The target is the chaperone ClpB from Burkholderia gladioli, possibly a single domain of it: MTVLDANLSVPFAIARQPFRYVMTFHGQYTGNTLYYIDDLTIGSRYTVRGFDGETMLAASRGFYWRNELQAPIGQSGQAIYVGLDYGRVWGPQPIVLVGTQLAGAVIGVKGSVATRFGAYGYDLFAGMPVYKPSGFPTARITVGFQATAQF

The starting design is a 90-residue minibinder: QKIKITFLFEFAGYDDDDGGPEIKRVKILIDIPDKNGEIKVIKYAFYSKNPKVLLKQLKDKLHKYFKDNKKVKKILYLLLKLLEKFLKIQ

Modelled complex:
Amino acid sequence: MTVLDANLSVPFAIARQPFRYVMTFHGQYTGNTLYYIDDLTIGSRYTVRGFDGETMLAASRGFYWRNELQAPIGQSGQAIYVGLDYGRVWGPQPIVLVGTQLAGAVIGVKGSVATRFGAYGYDLFAGMPVYKPSGFPTARITVGFQATAQF
Amino acid sequence: QKIKITFLFEFAGYDDDDGGPEIKRVKILIDIPDKNGEIKVIKYAFYSKNPKVLLKQLKDKLHKYFKDNKKVKKILYLLLKLLEKFLKIQ
């Protein structure tokens, strides 16, 4: 199985306003049939956002491409962001899939701080589908909160 | 030697006519390194439509598992308090 992971984080400015573009790409390919545990799934927070994750698309080959535009809130370590994610899966059994592609959008606020006592972060987000196959069941909106503490 | 705790709450919802978004899942991941640098992962996932029931289940589990680890217990309590305010649970 071949796997490609790419990550990019680029600061820039428009009209003297600071922004940051963050991109995550994961692709995988195999010539062989995999057990379902090794399949790529899309349609959840860690793949294509904007879906409730109750039903996902899965196959042995595919990718997801996560794109995030962040606007920092001063120098507080917090940022407002918007995201647009796209993913596609395919494999030896494409005829059993409802479809092959998902696209979703997200908006959120996140922040983190590193201290002598630990690293702490949060992410408050809302998302919705932008594209899904006909008949693919998912909520109209997904809202969530993530908090992380490392010490 | 670092402990990592991740809380993830996800809600799926439509309109506000039933009192707000329905909770789809709550995940808690706790990564605990041992003396050899190997990581023990403690994982909880809860699925409930009622946020009050979900928070009670989380509190009970955290109390039972970590009553002997004051550091982890304090951090988890702080995260739970923030979550309660976010959910506006009364």
């Amino acid at each position: 199985m071949t796997v490609l992971d790419a990550n990019l984080s680029v600061p820039f400015a428009i009209a003297r306003q600071p922004f940051r573009y963050v991109m995550t790409f994961h692709g995988q390919y195999t010539g062989n049939t995999l057990y379902y545990i090794d399949d790529l799934t899309i349609g959840s927070r860690y793949t294509v956002r904007g879906f409730d994750g109750e039903t996902m698309l899965a196959a042995s080959r595919g990718f997801y491409w996560r794109n995030e535009l962040q606007a920092p809130i001063g120098q507080s370590g917090q940022a407002i962001y918007v995201g647009l994610d796209y993913g596609r899966v395919w494999g030896p059994q494409p005829i059993v899939l409802v479809g092959t592609q998902l696209a979703g959008a997200v908006i959120g606020v996140k922040g983190s701080v590193a201290t002598r006592f630990g690293a702490y972060g949060y992410d408050l987000f809302a998302g919705m589908p932008v594209y899904k196959p006909s008949g693919f069941p998912t909520a109209r909106i997904t809202v969530g909160f993530q908090a992380t503490a490392q010490f | 030697q670092k402990i990592k705790i991740t809380f993830l709450f996800e809600f799926a919802g439509y309109d506000d006519d039933d009192g707000g978004p329905e909770i789809k899942r709550v995940k808690i991941l706790i990564d605990i390194p041992d003396k050899n640098g190997e990581i023990k992962v403690i994982k909880y996932a809860f699925y409930s439509k009622n946020p009050k029931v979900l928070l009670k289940q989380l509190k009970d589990k955290l109390h039972k598992y970590f009553k002997d680890n004051k550091k982890v217990k304090k951090i988890l309590y702080l995260l739970l308090k923030l979550l309660e305010k976010f959910l506006k649970i009364q």

The site centres on the target's last strand, Thr142 to Phe151, with nearby residues such as Arg45, Glu54, Phe125 and Arg140. The binder's first strand pairs with that strand through backbone hydrogen bonds. All structures and outcomes here are computed, and none is measured. Each mutant is made from, and compared with, the best design so far, called the baseline.

Q: Binder Ile5, in the first strand, pairs with target Ala149 and rests against Phe151. What does I5V do?

A: It is predicted to be neutral, and the baseline stays. Valine keeps the backbone bond but no longer reaches Phe151, which suggests that this particular contact is dispensable.

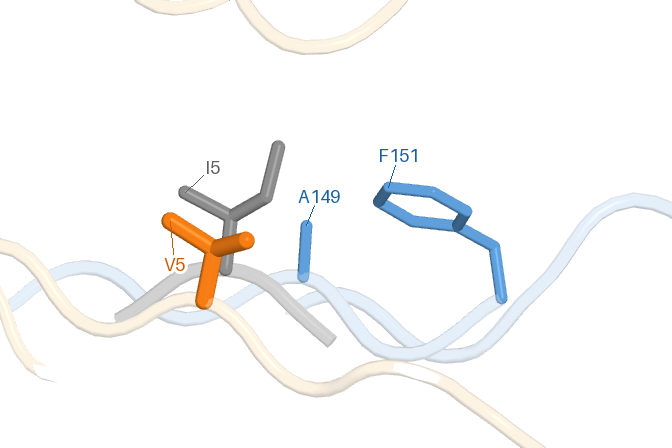
I5V is shown beside target Ala149 and Phe151, with the old side chain gray, the new one orange and target residues blue. Dashes in these pictures mark polar contacts in a single prediction; the description keeps to bonds found in a majority of the models.

Q: Leu55, in the binder's first helix, has no lasting contact with the target. Does L55V matter?

A: It comes out ahead in the prediction and becomes the baseline. Val55 makes no steady contact either, but binder Phe7, Glu10 and Lys24 now meet target Phe145, Phe125 and Asp52, respectively. The effect is probably indirect.

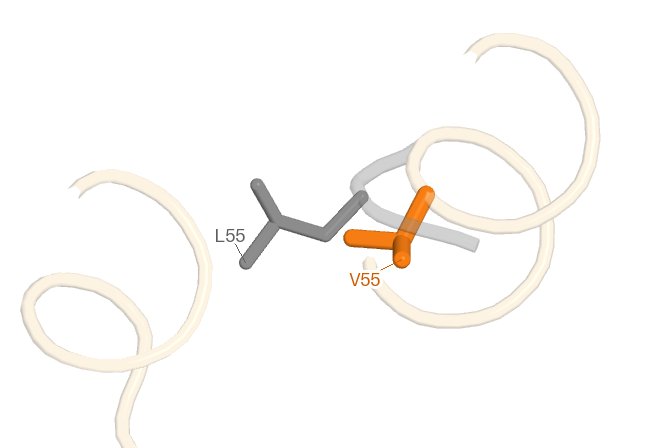
L55V is shown with no target residue close enough to draw.

Q: Binder Phe7, in the first strand, pairs with target Ala147 and leans on Phe145. How does F7M fare?

A: It is predicted to be tolerated, but is not kept. Methionine preserves both interactions, although binder Glu10 and Lys24 lose contacts. A long hydrophobic chain can apparently stand in for the ring.

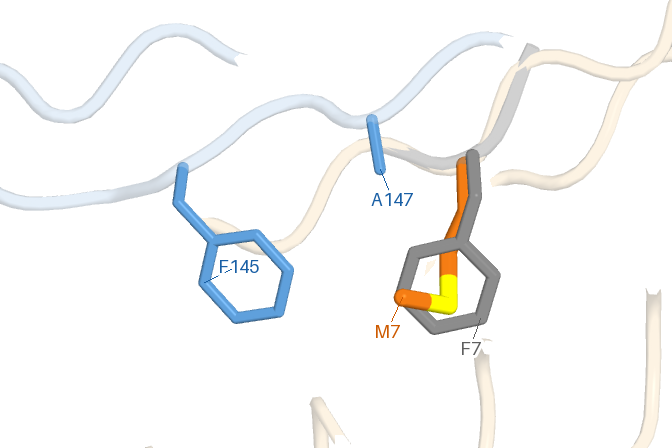
F7M is shown with target Phe145 and Ala147.

Q: Arg25, in the binder's second strand, forms a salt bridge with target Glu54 and a hydrogen bond to the Asp52 backbone. What follows from R25D?

A: Computed binding goes down, so arginine stays. Aspartate loses both interactions, plausibly because it is short and carries the same charge as this acidic loop.

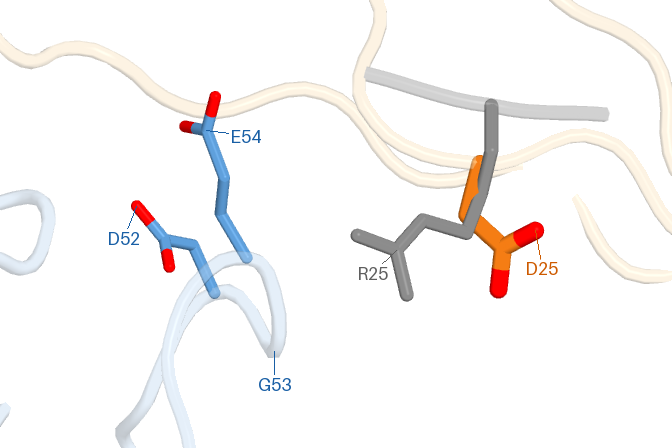
R25D is shown with target Asp52, Gly53 and Glu54.

Q: Ile75, in the binder's second helix, touches target Ala149 and Phe151. What about I75L?

A: Predicted binding is weaker, and the mutation is dropped. Leucine touches only Phe151, and binder Ile3, Phe7 and Lys24 each lose a contact. Moving the side chain's branch point may disturb the surrounding packing.

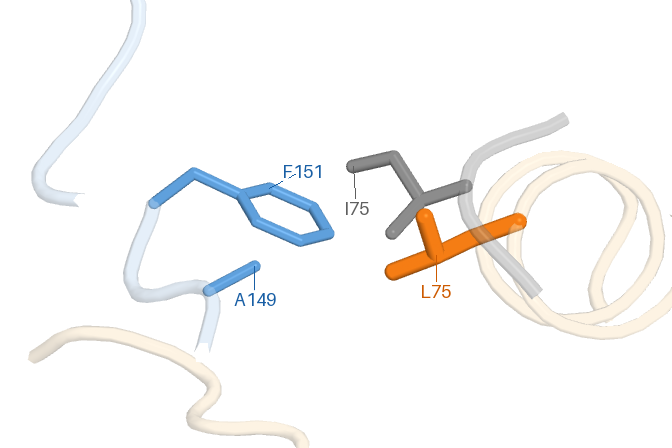
I75L is shown with target Ala149 and Phe151.

Q: Asp15, in a binder loop, forms a salt bridge with target Arg140. What happens with D15P?

A: It is predicted to be strongly beneficial and becomes the baseline. Proline only grazes target Thr138 and Arg140. However, binder Tyr14 trades its contact with target Ala139 for a backbone bond to Arg140 and packing against Ile141, while binder Asp16 gains a salt bridge to target Lys132. Proline's restricted backbone may favor a loop shape that places its neighbours better.

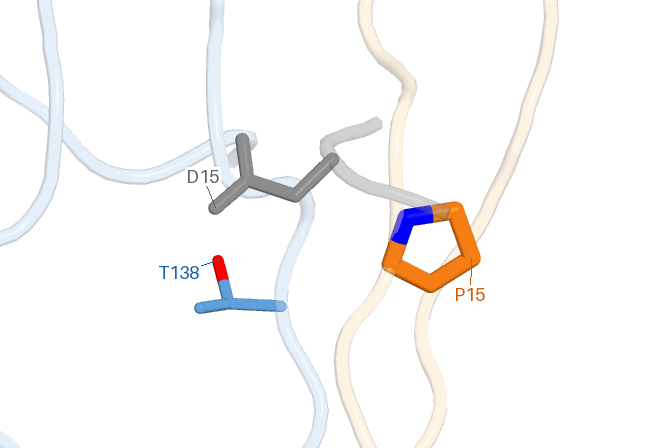
D15P is shown near target Thr138, with the old binder laid onto the new pose.

Q: Binder Gly13, in the same loop, makes backbone bonds with target Arg140 and Ile141. What does G13L bring?

A: It comes out behind in the prediction, so glycine remains. Leucine keeps the Ile141 bond and lies against target Ile141 and Val143, but the Arg140 bond disappears, as do contacts along the binder's first strand. Accommodating it in this baseline may shift the strand.

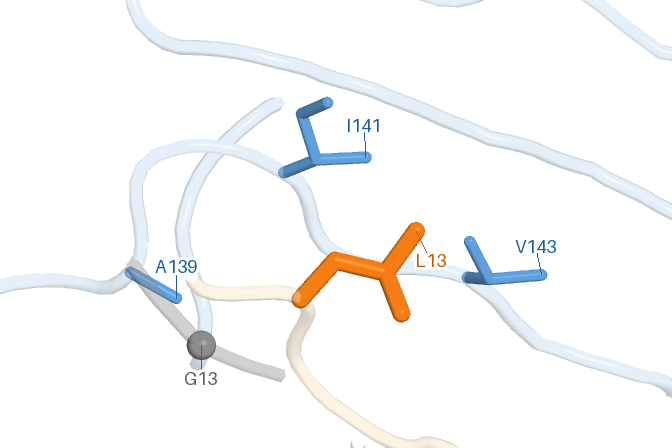
G13L is shown with target Ala139, Ile141 and Val143.

Q: Binder Lys4, early in the first strand, lies against target Gln150. How does K4Y compare?

A: It is predicted to be severely damaging and is discarded. Tyrosine keeps that contact and adds a hydrogen bond to Gln150, yet binder Gly13 and Tyr14 lose their backbone bonds to target Arg140. Distant losses may outweigh the local gain.

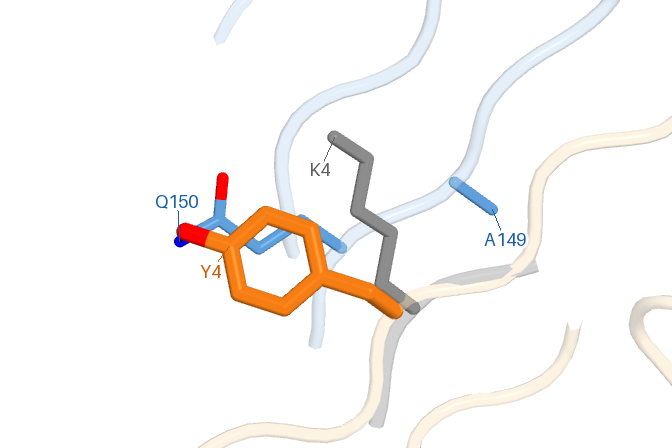
K4Y is shown with target Ala149 and Gln150.

Q: Binder Phe11, in the first strand, pairs with target Val143, while Leu79, in the binder's second helix, touches target Ala147. What comes of F11Q+L79M?

A: Computed binding goes up, and both mutations enter the baseline. Gln11 keeps the backbone bond and adds packing against Val143, and Met79 reaches target Thr148 as well as Ala147. Binder Ala12 and Ile23 gain contacts, though Gly13 loses its backbone bonds. The flexible side chains may fit better, but neither can be credited alone.

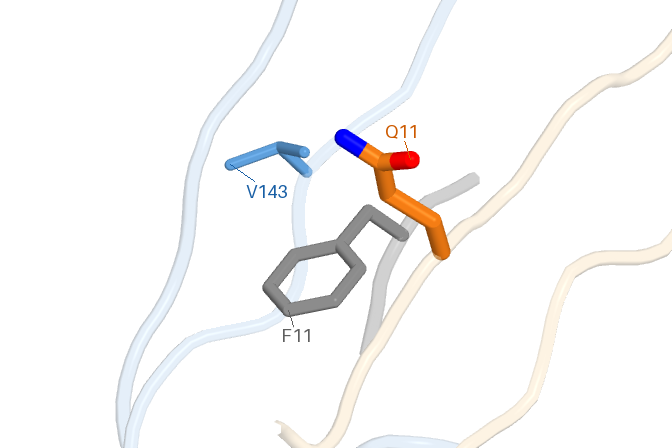
F11Q is shown with target Val143.

Q: Binder Leu8, midway along the first strand, sits against target Arg45, Phe125 and Gln146. What is the effect of L8F?

A: It is predicted to be deleterious, so leucine stays. The ring touches Arg45 and Phe125 but not Gln146, and binder Ile23 parts from target Glu54. A bulky, flat side chain may suit this spot less well.

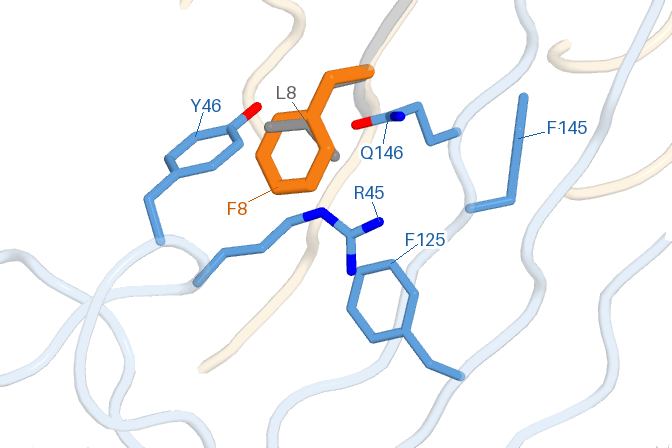
L8F is shown with target Arg45, Tyr46, Phe125, Phe145 and Gln146.

Q: Binder Gly13 now only brushes target Ala139 and Ile141. What does G13L do in this setting?

A: Predicted binding is about the same, and the baseline holds. Leu13 makes backbone bonds with target Arg140 and Ile141 and touches Ile141 and Val143, while binder Gln11 and Ala12 lose packing against target Val143 and Thr142. Gains and losses seem to cancel, so the mutation's cost appears to depend on its surroundings.

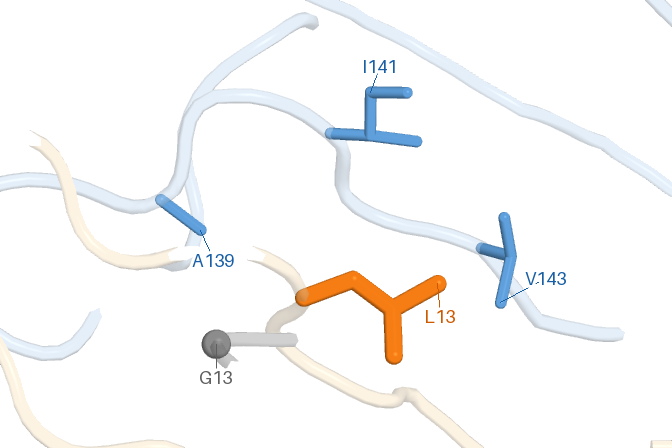
G13L is shown beside target Ala139, Ile141 and Val143.

Q: Binder Ile5 still contacts target Ala149 and Phe151, whereas Lys40, in the binder's third strand, has no steady partner on the target. How does I5V+K40L fare?

A: The pair is predicted to be neutral and is not carried forward. Val5 keeps both interactions this time, and Leu40 stays off the interface, consistent with both positions allowing some variation.

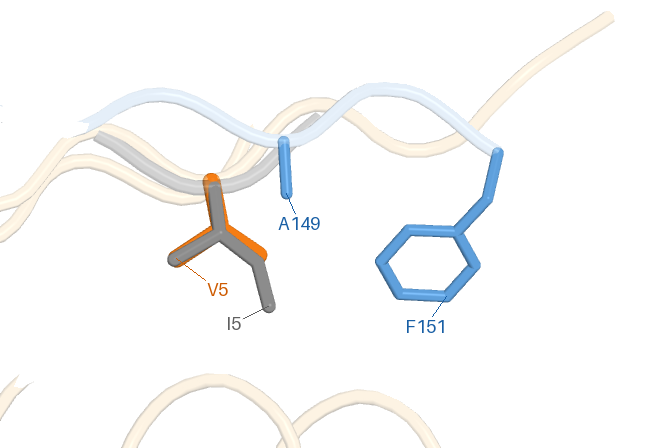
I5V is shown with target Ala149 and Phe151.

Q: Binder Leu8 touches target Arg45, Phe125 and Gln146, and Leu83, in the binder's second helix, touches target Phe145. What about L8K+L83I?

A: Predicted binding is much weaker, and neither is kept. Lys8 retains Gln146 and hydrogen-bonds to target Tyr46 but leaves Arg45 and Phe125, while Ile83 still meets Phe145. Lost packing and a positive charge near Arg45 are plausible causes, though L83I may contribute.

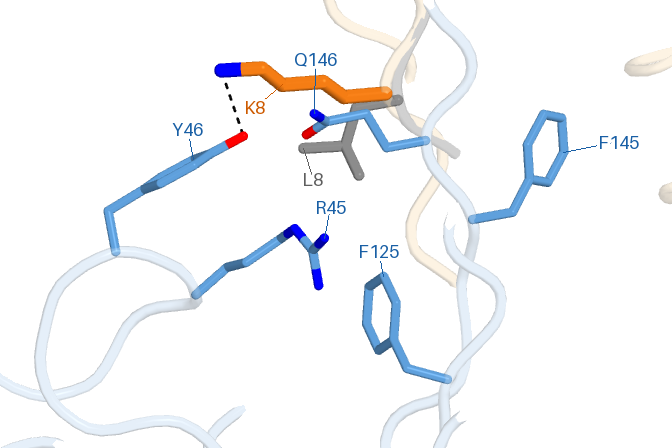
L8K is shown with target Arg45, Tyr46, Phe125, Phe145 and Gln146.

Q: With binder Ile5 against target Phe151, and binder Leu8 against target Arg45, Phe125 and Gln146, what does I5V+L8F do?

A: This mutant comes out behind in the prediction and is set aside. Val5 loses Phe151, while Phe8 keeps all of leucine's partners. The single mutants point to L8F as the likelier cause, though its contacts do not explain why.

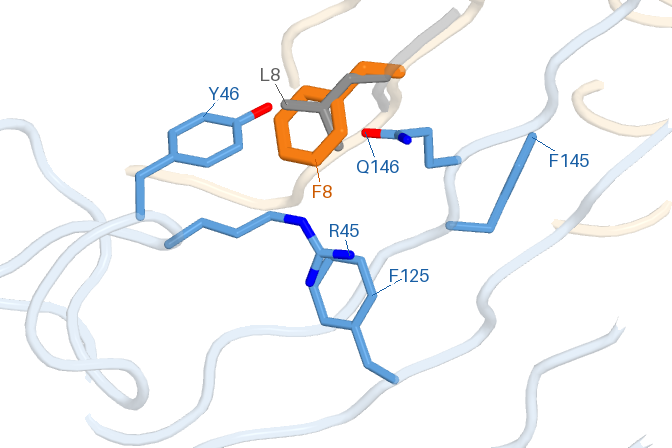
L8F is shown among target Arg45, Tyr46, Phe125, Phe145 and Gln146.

Q: In the first strand, binder Ile3 pairs with and rests on target Phe151, and binder Phe7 contacts target Phe145 and Ala147. What happens with I3H+F7I?

A: Computed binding goes down sharply, leaving the baseline unchanged. His3 keeps both interactions with Phe151, while Ile7 keeps its backbone bond but loses Phe145. Shorter reach at position 7, greater polarity at position 3, or both may be responsible.

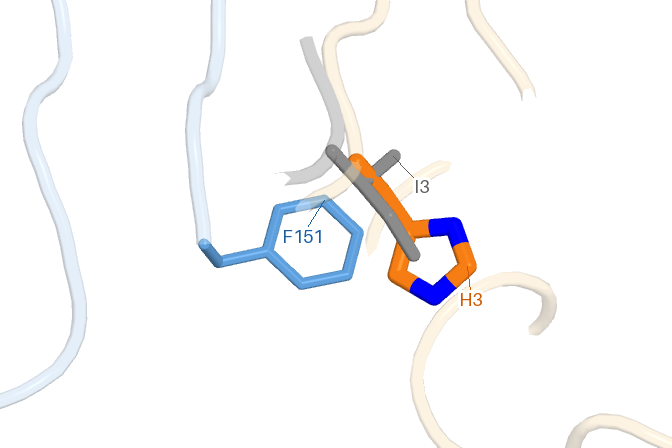
I3H is shown with target Phe151.

Q: Lys56, in the binder's first helix, makes no persistent target contact. Does K56Q change anything?

A: It is predicted to be neutral, and lysine stays. Glutamine also sits off the interface, which probably explains why removing the charge matters little.

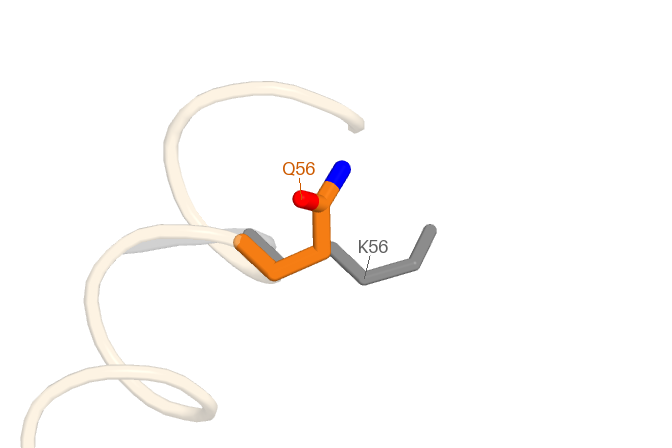
K56Q is shown with no target residue near enough to draw.

Q: Binder Phe7 pairs with target Ala147 and lays its ring against Phe145. How does F7V compare?

A: It is predicted to be deleterious and is not adopted. Valine keeps the backbone bond but loses Phe145, as do binder Phe9 and Leu83. Since methionine is tolerated, reach seems to matter more here than aromaticity.

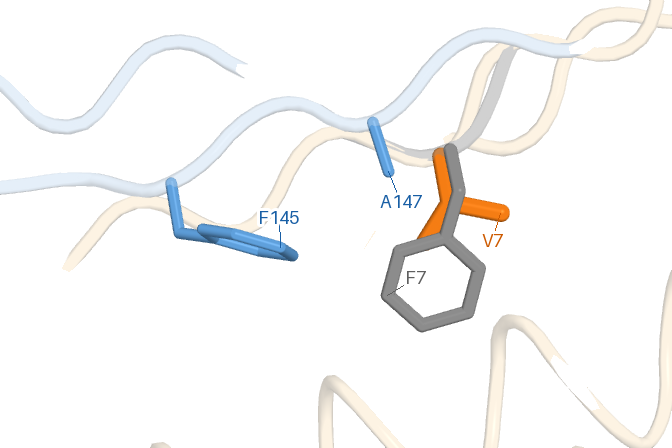
F7V is shown with target Phe145 and Ala147.

The best design overall carries F11Q+D15P+L55V+L79M. It comes out far ahead of the start in the prediction, and its interface is modelled with confidence.

Its sequence is: QKIKITFLFEQAGYPDDDGGPEIKRVKILIDIPDKNGEIKVIKYAFYSKNPKVLVKQLKDKLHKYFKDNKKVKKILYLMLKLLEKFLKIQ

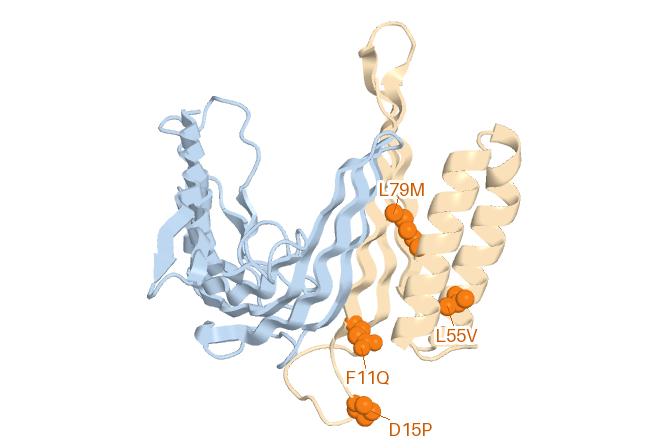
The final complex is shown with the target pale blue, the binder pale orange and the side chains that differ from the start as orange spheres.

Against this target, the predictions favor a binder strand whose positions 3, 5, 7, 9 and 11 pair with the target backbone from Phe151 to Val143. Along it, they favor a long hydrophobic side chain at 7 to reach target Phe145, and leucine at 8 against target Arg45 and Phe125. Position 5 accepts isoleucine or valine. The binder's second helix adds hydrophobic cover, with Ile75 on target Phe151 and binder Leu82, Leu83 and Phe86 on target Phe145.

Charges are complementary at the edges, where binder Arg25 meets target Glu54, and binder Asp16 and Asp17 meet target Arg140. Within the binder, the predictions also favor Pro15 and Val55, probably for indirect reasons, and Gln11 with Met79 as a pair. They disfavor aspartate at 25, valine at 7, phenylalanine at 8 and leucine at 75, and most strongly K4Y, L8K+L83I and I3H+F7I.